Single substitutions in a minibinder designed against a beta-glucanase

The target was a beta-glucanase from the PVC group of bacteria: MNSNFGISTALLKTALAATTLLFALPPGYGQEIDFGDHRSSTLTSKAWDALGGGNLTAAMTYVEKCISLYQEEAKSMQASLSTFPAQEPREETFKYWALNDVGTCYFIMGEVLMKQGNTVGAKNAYDTCARDFSFAQCWDPKGWFWKPGEAAKQKSLELEYDVTTDQPTNADWPSP

The starting design was a minibinder of 64 residues: MLSPEQRAEREKLRRIYANYVAARGQTPANVTPAVRQEFIDDFRWMFREALGLDTDEAIEANFF

Modelled complex:
Amino acid sequence: MNSNFGISTALLKTALAATTLLFALPPGYGQEIDFGDHRSSTLTSKAWDALGGGNLTAAMTYVEKCISLYQEEAKSMQASLSTFPAQEPREETFKYWALNDVGTCYFIMGEVLMKQGNTVGAKNAYDTCARDFSFAQCWDPKGWFWKPGEAAKQKSLELEYDVTTDQPTNADWPSP
Amino acid sequence: MLSPEQRAEREKLRRIYANYVAARGQTPANVTPAVRQEFIDDFRWMFREALGLDTDEAIEANFF
Repeated sequence: MNSNFGISTALLKTALAATTLLFALPPGYGQEIDFGDHRSSTLTSKAWDALGGGNLTAAMTYVEKCISLYQEEAKSMQASLSTFPAQEPREETFKYWALNDVGTCYFIMGEVLMKQGNTVGAKNAYDTCARDFSFAQCWDPKGWFWKPGEAAKQKSLELEYDVTTDQPTNADWPSP
Repeated sequence: MLSPEQRAEREKLRRIYANYVAARGQTPANVTPAVRQEFIDDFRWMFREALGLDTDEAIEANFF
């Protein structure tokens, strides 16, 4: 039984490649969104640049494209690991390119959604990064690895627990 | 000796701790060892990266 009648048809995928882009997007959108060579590293780099420039719509578009293209490979890579890959030689980490970049894209998605005021969506993106892509590692050009899943876990926990009390007087602690 | 930035991060983490234990029906003054350890485990990355506290002993000595 097909519960997603319009989505499950292979004919929609084939027709969508040419026709839907012509009708679904305004003229000029392709000029503003350059996917480059479509590699995960290119899309991730463009997502960071767009986020840093305050172009939240473009940043979201880049991370969604990266996830769409590479999430299945990233999940396969994640499932092949029981711990973080070795950081040295660096090639041991870099061979998990899809895992690393998709994990990073979910972290960037959380950052975009935070800046848009969507804290529920942001927490979901951070939780996806930390849970499903937990072994992702990224090389910072300044010369160290960082772990998107650890950063995402911190962000998710901050969203859950770093809240201001609504009480007018916040001097009542630790009054039993 | 903690830097001003590290002291700000510690204050933030202590606020988070209070809310974390409150969500479990406890207070910082009346926390069970299990909930305290759960907090340490959940926030281990922040203890290490923001405060430079790499071991449970260092966390117990310098945070609580």

The site lay along a target helix running from E150 to Y161 and the loop that followed it. It combined the acidic side chains of E150, E158 and D162 with the nonpolar surfaces of A151, L157, Y161 and W173. Binder helix 1 lay against the end around target Y161 and D162, while binder helix 2 covered target E150 to L157. All structures and binding outcomes described here were predicted by computation, and none came from an experiment. Each step made one substitution in the best design so far, called the current lead.

In step 1, what R15->K produced was weaker predicted binding. Binder R15, in helix 1, had formed a salt bridge with target D162, and the lysine variant could not be placed reliably on the target. Lysine kept the positive charge, so the longer reach or broader hydrogen-bonding group of arginine was probably what mattered. The starting design remained the current lead.

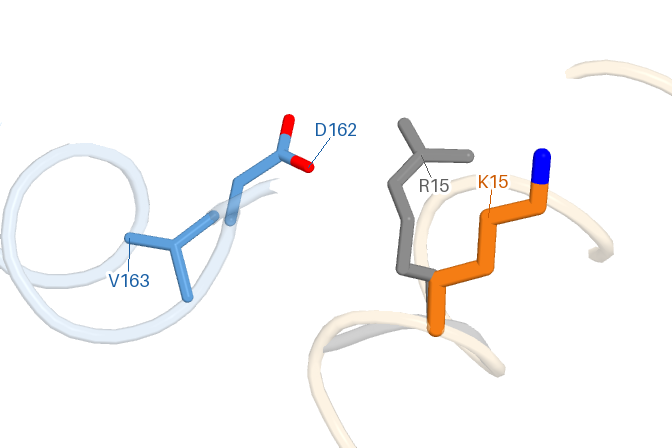
R15->K is shown on the earlier design's pose, with the old side chain in gray, the new one in orange, and target D162 and V163 in blue. In every panel, a dashed line is a polar contact in that particular model; the discussion ignores those that don't recur across predictions.

In step 2, K12->M seemed to diminish the modelled affinity. Binder K12, a turn earlier in helix 1, had rested against target E158 and paired with its charge. No dependable binding arrangement emerged for the variant. Methionine is similarly long and flexible but neutral, which suggested that this acidic patch called for a positive charge. The substitution was dropped.

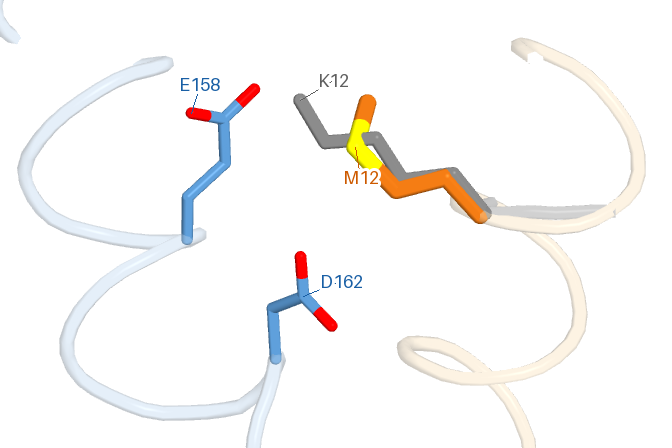
K12->M is overlaid on the earlier design's pose beside target E158 and D162.

In step 3, owing to K12->L, the complex was predicted to weaken. Branched, nonpolar leucine could not replace the salt bridge from binder K12 to target E158, and the binder's position again became uncertain. Two uncharged side chains of different shape had now fared alike, consistent with loss of charge as the cause. K12 was retained.

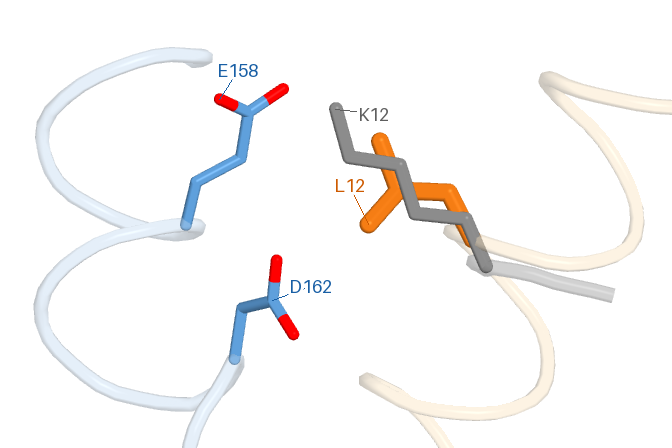
K12->L is shown with target E158 and D162.

In step 4, the predicted result of N19->V was weaker binding. Binder N19, in helix 1, had lain against target Y161 and hydrogen-bonded to the backbone of target Y161 and V163. The variant gave no trustworthy model of the complex and was set aside. A valine side chain cannot make those hydrogen bonds, which may have fixed helix 1 where the target helix turned into loop.

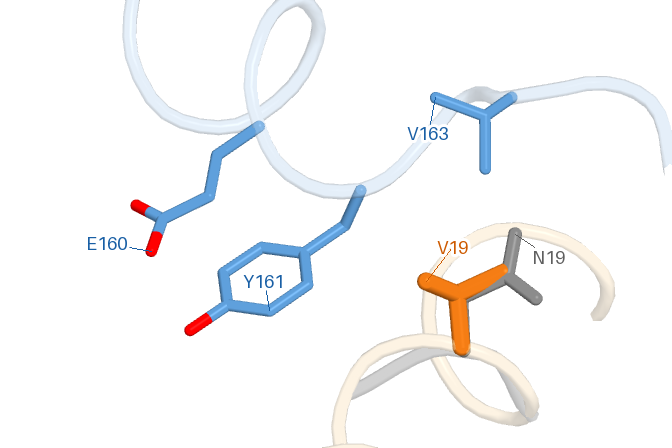
N19->V is overlaid on the earlier design's pose beside target E160, Y161 and V163.

In step 5, W45->Y appeared to enhance the computed affinity. Binder W45, in helix 2, had contacted target E150, A151 and Q154 and hydrogen-bonded to E150. Tyrosine stayed against E150 and Q154 without that bond, and binder K12 gained contact with target D162. The smaller ring may have fitted the helix surface more comfortably, although the contacts did not clearly explain the gain. This variant became the current lead.

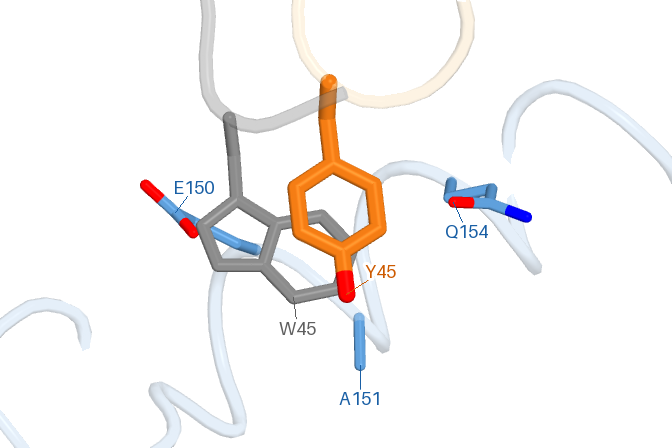
W45->Y is shown with target E150, A151 and Q154.

In step 6, Y20->L weakened the modelled complex. Leucine at this helix 1 position still touched target Y161, as tyrosine had. Elsewhere, binder I16 and D42 gained contact with target E158 and L157, respectively, but binder Y45 left target E150 and Q154, and binder R48 lost its salt bridge to E150. An aromatic ring against target Y161 may have helped orient the binder so that helix 2 reached the other end of the site. Y20 was kept.

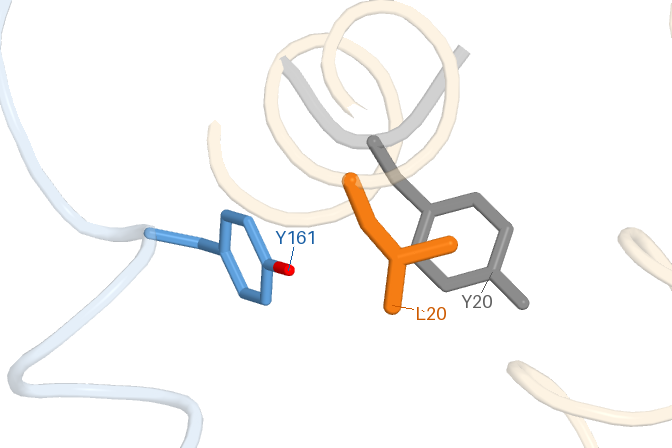
Y20->L is shown with target Y161.

In step 7, what Y17->H produced was essentially unaltered predicted binding. In the current lead, binder Y17 of helix 1 leaned on W173 in the target loop. Histidine made no lasting contact, and the binder shifted on the target. That aromatic contact therefore seemed to contribute little, and the current lead was unchanged.

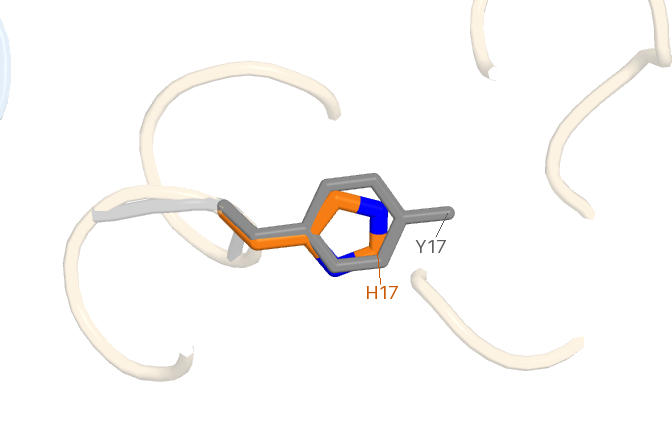
Y17->H is shown with the old binder laid onto the new pose and no target residue near enough to draw.

In step 8, F43->Y seemed to diminish the predicted affinity sharply. Binder F43, in helix 2, had sat against target L157, whereas the variant had no reliable placement. Because the only addition was a hydroxyl group, a plausible cause was crowding or the burial of a polar group in a hydrophobic contact. The substitution was discarded.

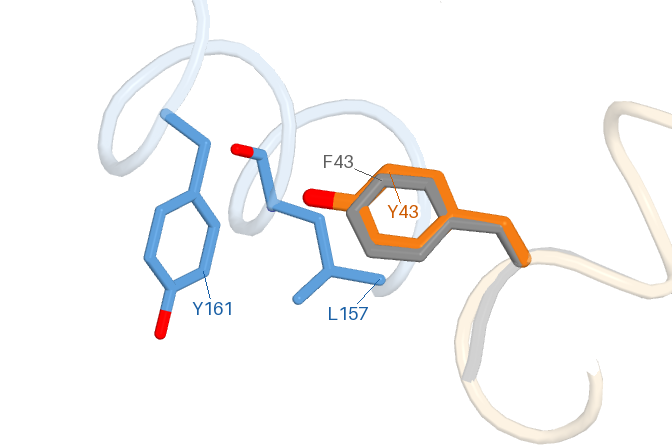
F43->Y is overlaid on the earlier design's pose beside target L157 and Y161.

In step 9, with Y20->V, the complex was expected to weaken. Binder Y20 had lain against target Y161, and with valine the binding geometry could not be established. Valine is short and less suited to helices, but the earlier loss with leucine pointed to a shared cause, most simply the missing ring. Y20 again stayed.

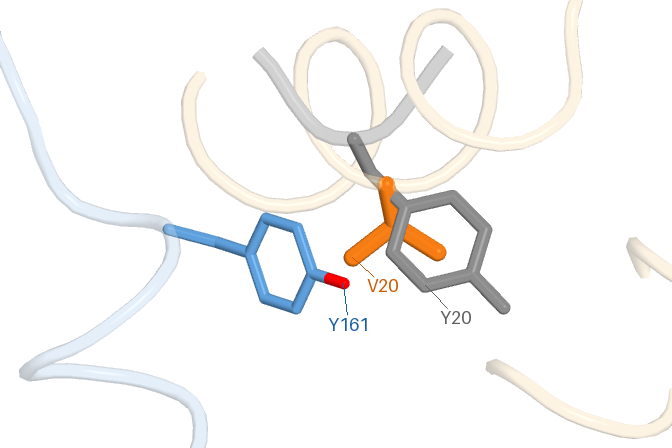
Y20->V is shown with target Y161.

In step 10, R48->Y yielded about the same computed binding. The salt bridge from binder R48, in helix 2, to target E150 disappeared, and the new tyrosine found no stable partner. Binder Y45 gave up contact with target E150 and hydrogen-bonded to target E158, while binder K12 and M46 lost their packing against target E158 and Q154, respectively. The salt bridge was apparently dispensable or compensated for. The substitution was not adopted.

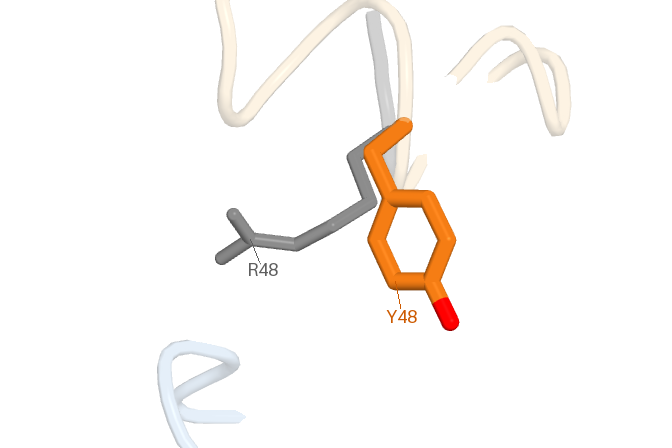
R48->Y is shown with the old binder laid onto the new pose and no target residue within drawing range.

In step 11, D42->P appeared to leave the modelled affinity intact. Binder D42, in helix 2, had only grazed target K153 and L157, and proline settled against both as the binder moved. Binder Y20, A23 and F43 gained contact with target L157, Y161 and Q154, respectively. However, binder Y45 parted from target E150 and Q154, and the salt bridge from binder R48 to E150 broke. Gains and losses may have cancelled, and D42 was retained.

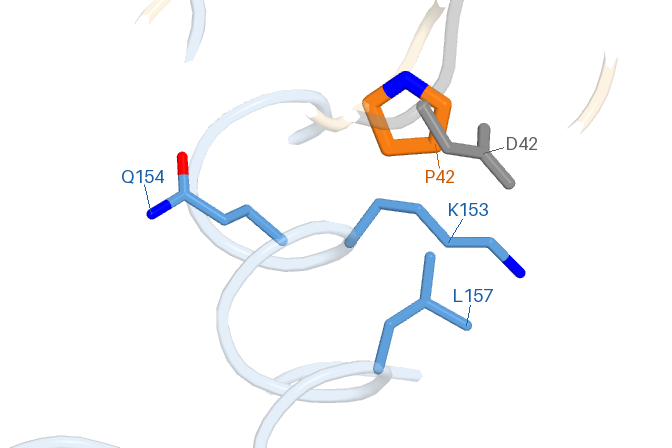
D42->P is shown with target K153, Q154 and L157, with the old binder laid onto the new pose.

In step 12, owing to R44->K, the predicted complex strengthened greatly. Binder R44, in helix 2, had made no persistent target contact, and lysine merely brushed target Q154. The binder nevertheless repositioned, bringing its A23, D42 and F43 against target Y161, L157 and Q154, respectively. Packing was lost between binder K12 and target E158, and between binder Y45 and M46 and target Q154. The benefit may have come from this new seating, since the lysine's own contact hardly explained it. The variant, carrying W45->Y/R44->K, became the current lead.

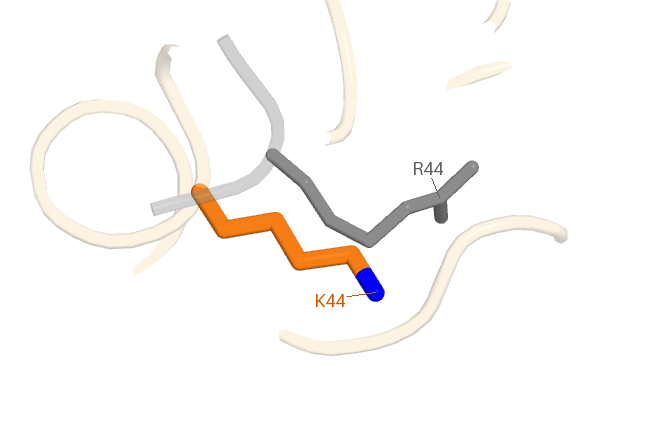
R44->K is shown with no target residue close enough to draw.

In step 13, what Y45->T produced was weaker computed binding. In the current lead, binder Y45 covered target E150 and A151, hydrogen-bonded to E150, and made a backbone hydrogen bond to target Q154. Threonine touched only Q154. The binder shifted, and its A23 and F43 lost their new contacts with target Y161 and Q154. The small side chain probably could not span this part of the helix, and Y45 was kept.

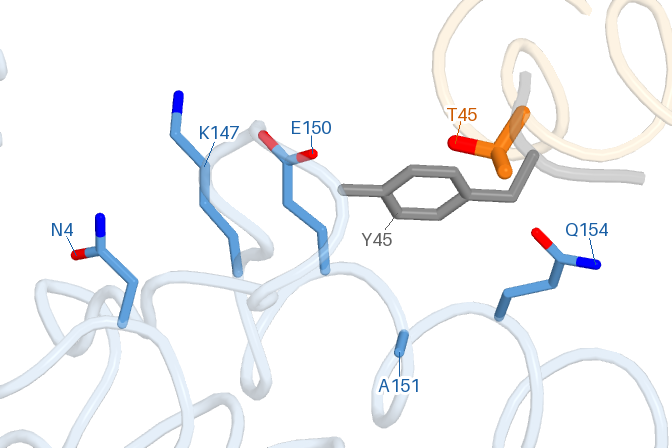
Y45->T is shown with target N4, K147, E150, A151 and Q154.

In step 14, Y45->L seemed to lower the predicted affinity. Leucine reached target E150, A151 and Q154, and binder M46 regained packing against Q154, but the hydrogen bonds of position 45 were gone. As with threonine, binder A23 lost target Y161 and binder F43 lost target Q154. Nonpolar bulk alone thus appeared insufficient, suggesting that tyrosine's ring and hydrogen bonding supported the wider arrangement. The current lead stood.

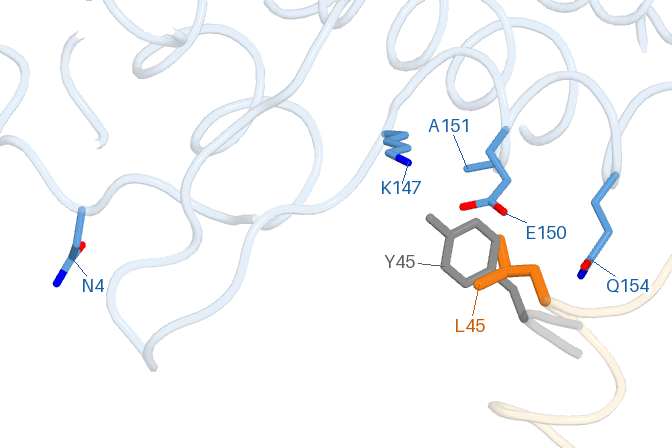
Y45->L is shown with target N4, K147, E150, A151 and Q154.

In step 15, after Y17->D, the modelled complex held about as well as before. Binder Y17 had rested on target W173, while aspartate made no consistent contact. Together with the histidine result, this suggested that position 17 tolerated quite different chemistry. The substitution was not carried forward.

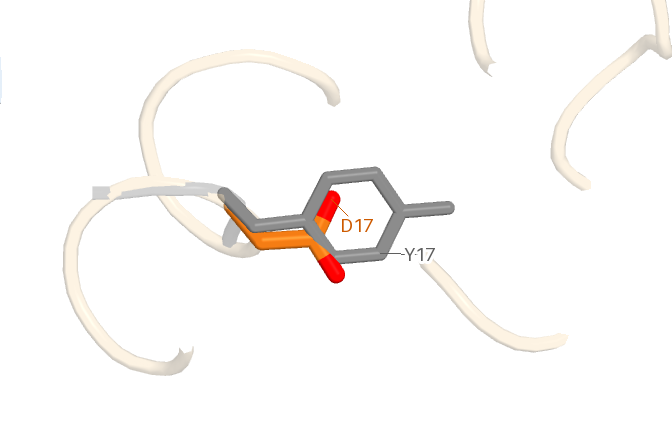
Y17->D is shown with the old binder laid onto the new pose and no target residue near enough to draw.

In step 16, the outcome of M46->A was tighter predicted binding. Binder M46, in helix 2, had made a backbone hydrogen bond to target Q154, and alanine preserved it, so the contacts did not explain the improvement. Alanine favors helices, and removing a long, flexible side chain may also have eased the fit. The substitution joined the current lead.

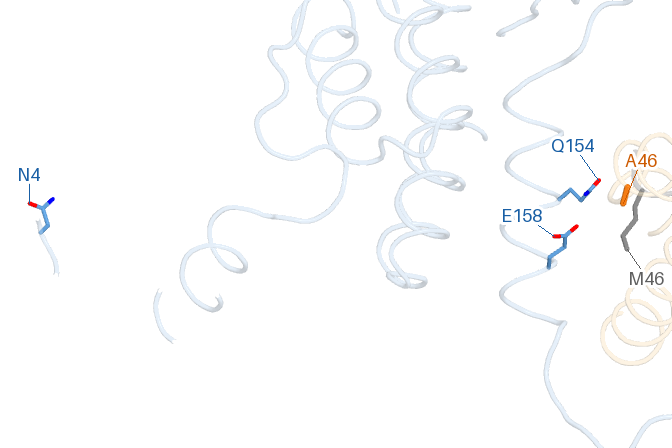
M46->A is shown with target N4, Q154 and E158.

In step 17, Q37->R seemed to leave the computed affinity intact. Neither side chain at this helix 2 position engaged the target steadily. Binder R7 gained a contact with target P176, without evident benefit, and Q37 was retained.

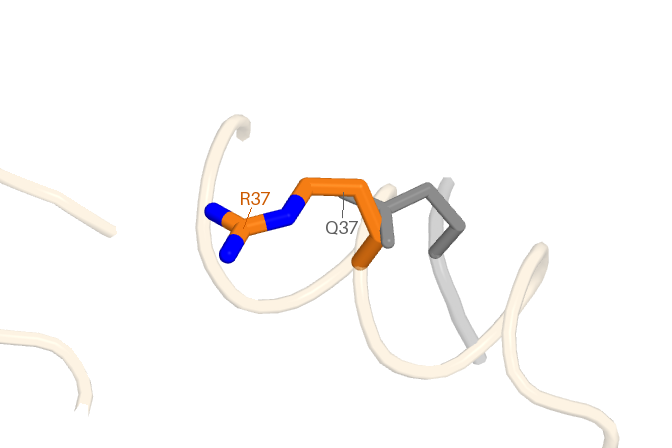
Q37->R is shown with no target residue close enough to draw.

The best design overall carried R44->K/W45->Y/M46->A and was predicted to bind far better than the starting design: MLSPEQRAEREKLRRIYANYVAARGQTPANVTPAVRQEFIDDFKYAFREALGLDTDEAIEANFF

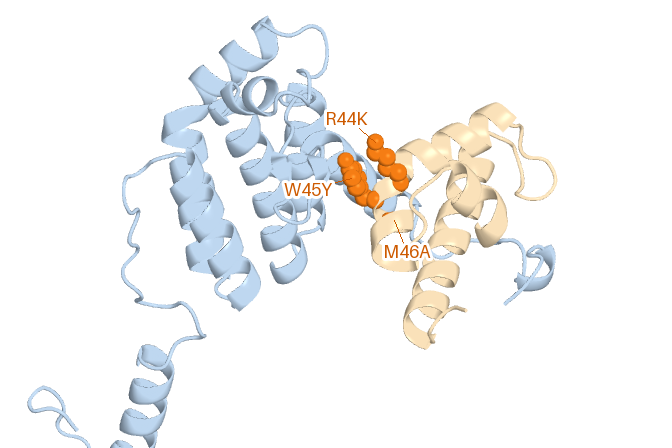
The whole final complex is shown with the target in pale blue, the binder in pale orange, and the side chains that differ from the start as orange spheres.

The final interface was modelled with confidence. Binder I16, N19, Y20 and A23 surrounded target Y161, and binder R14, Y17 and F63 met target W173. Binder R15, D42 and K44 formed salt bridges with target D162, K153 and E150, respectively. Binder Y45 lay against target W146, E150 and A151 and hydrogen-bonded to E150 and the backbone of target K147.

On binder helix 1, the predictions favored lysine at 12 and arginine at 15 facing the acidic patch around target D162, asparagine at 19 to bond with the target backbone, and an aromatic ring at 20 against target Y161. On helix 2, they favored phenylalanine at 43 against target L157, lysine over arginine at 44, tyrosine at 45 beside target E150, and a small alanine at 46. Binder positions 17, 37, 42 and 48 tolerated the substitutions tried. The predictions argued against nonpolar replacements at 12 and 19, lysine at 15, aliphatic or small side chains at 20 and 45, and above all an added hydroxyl on the ring at 43.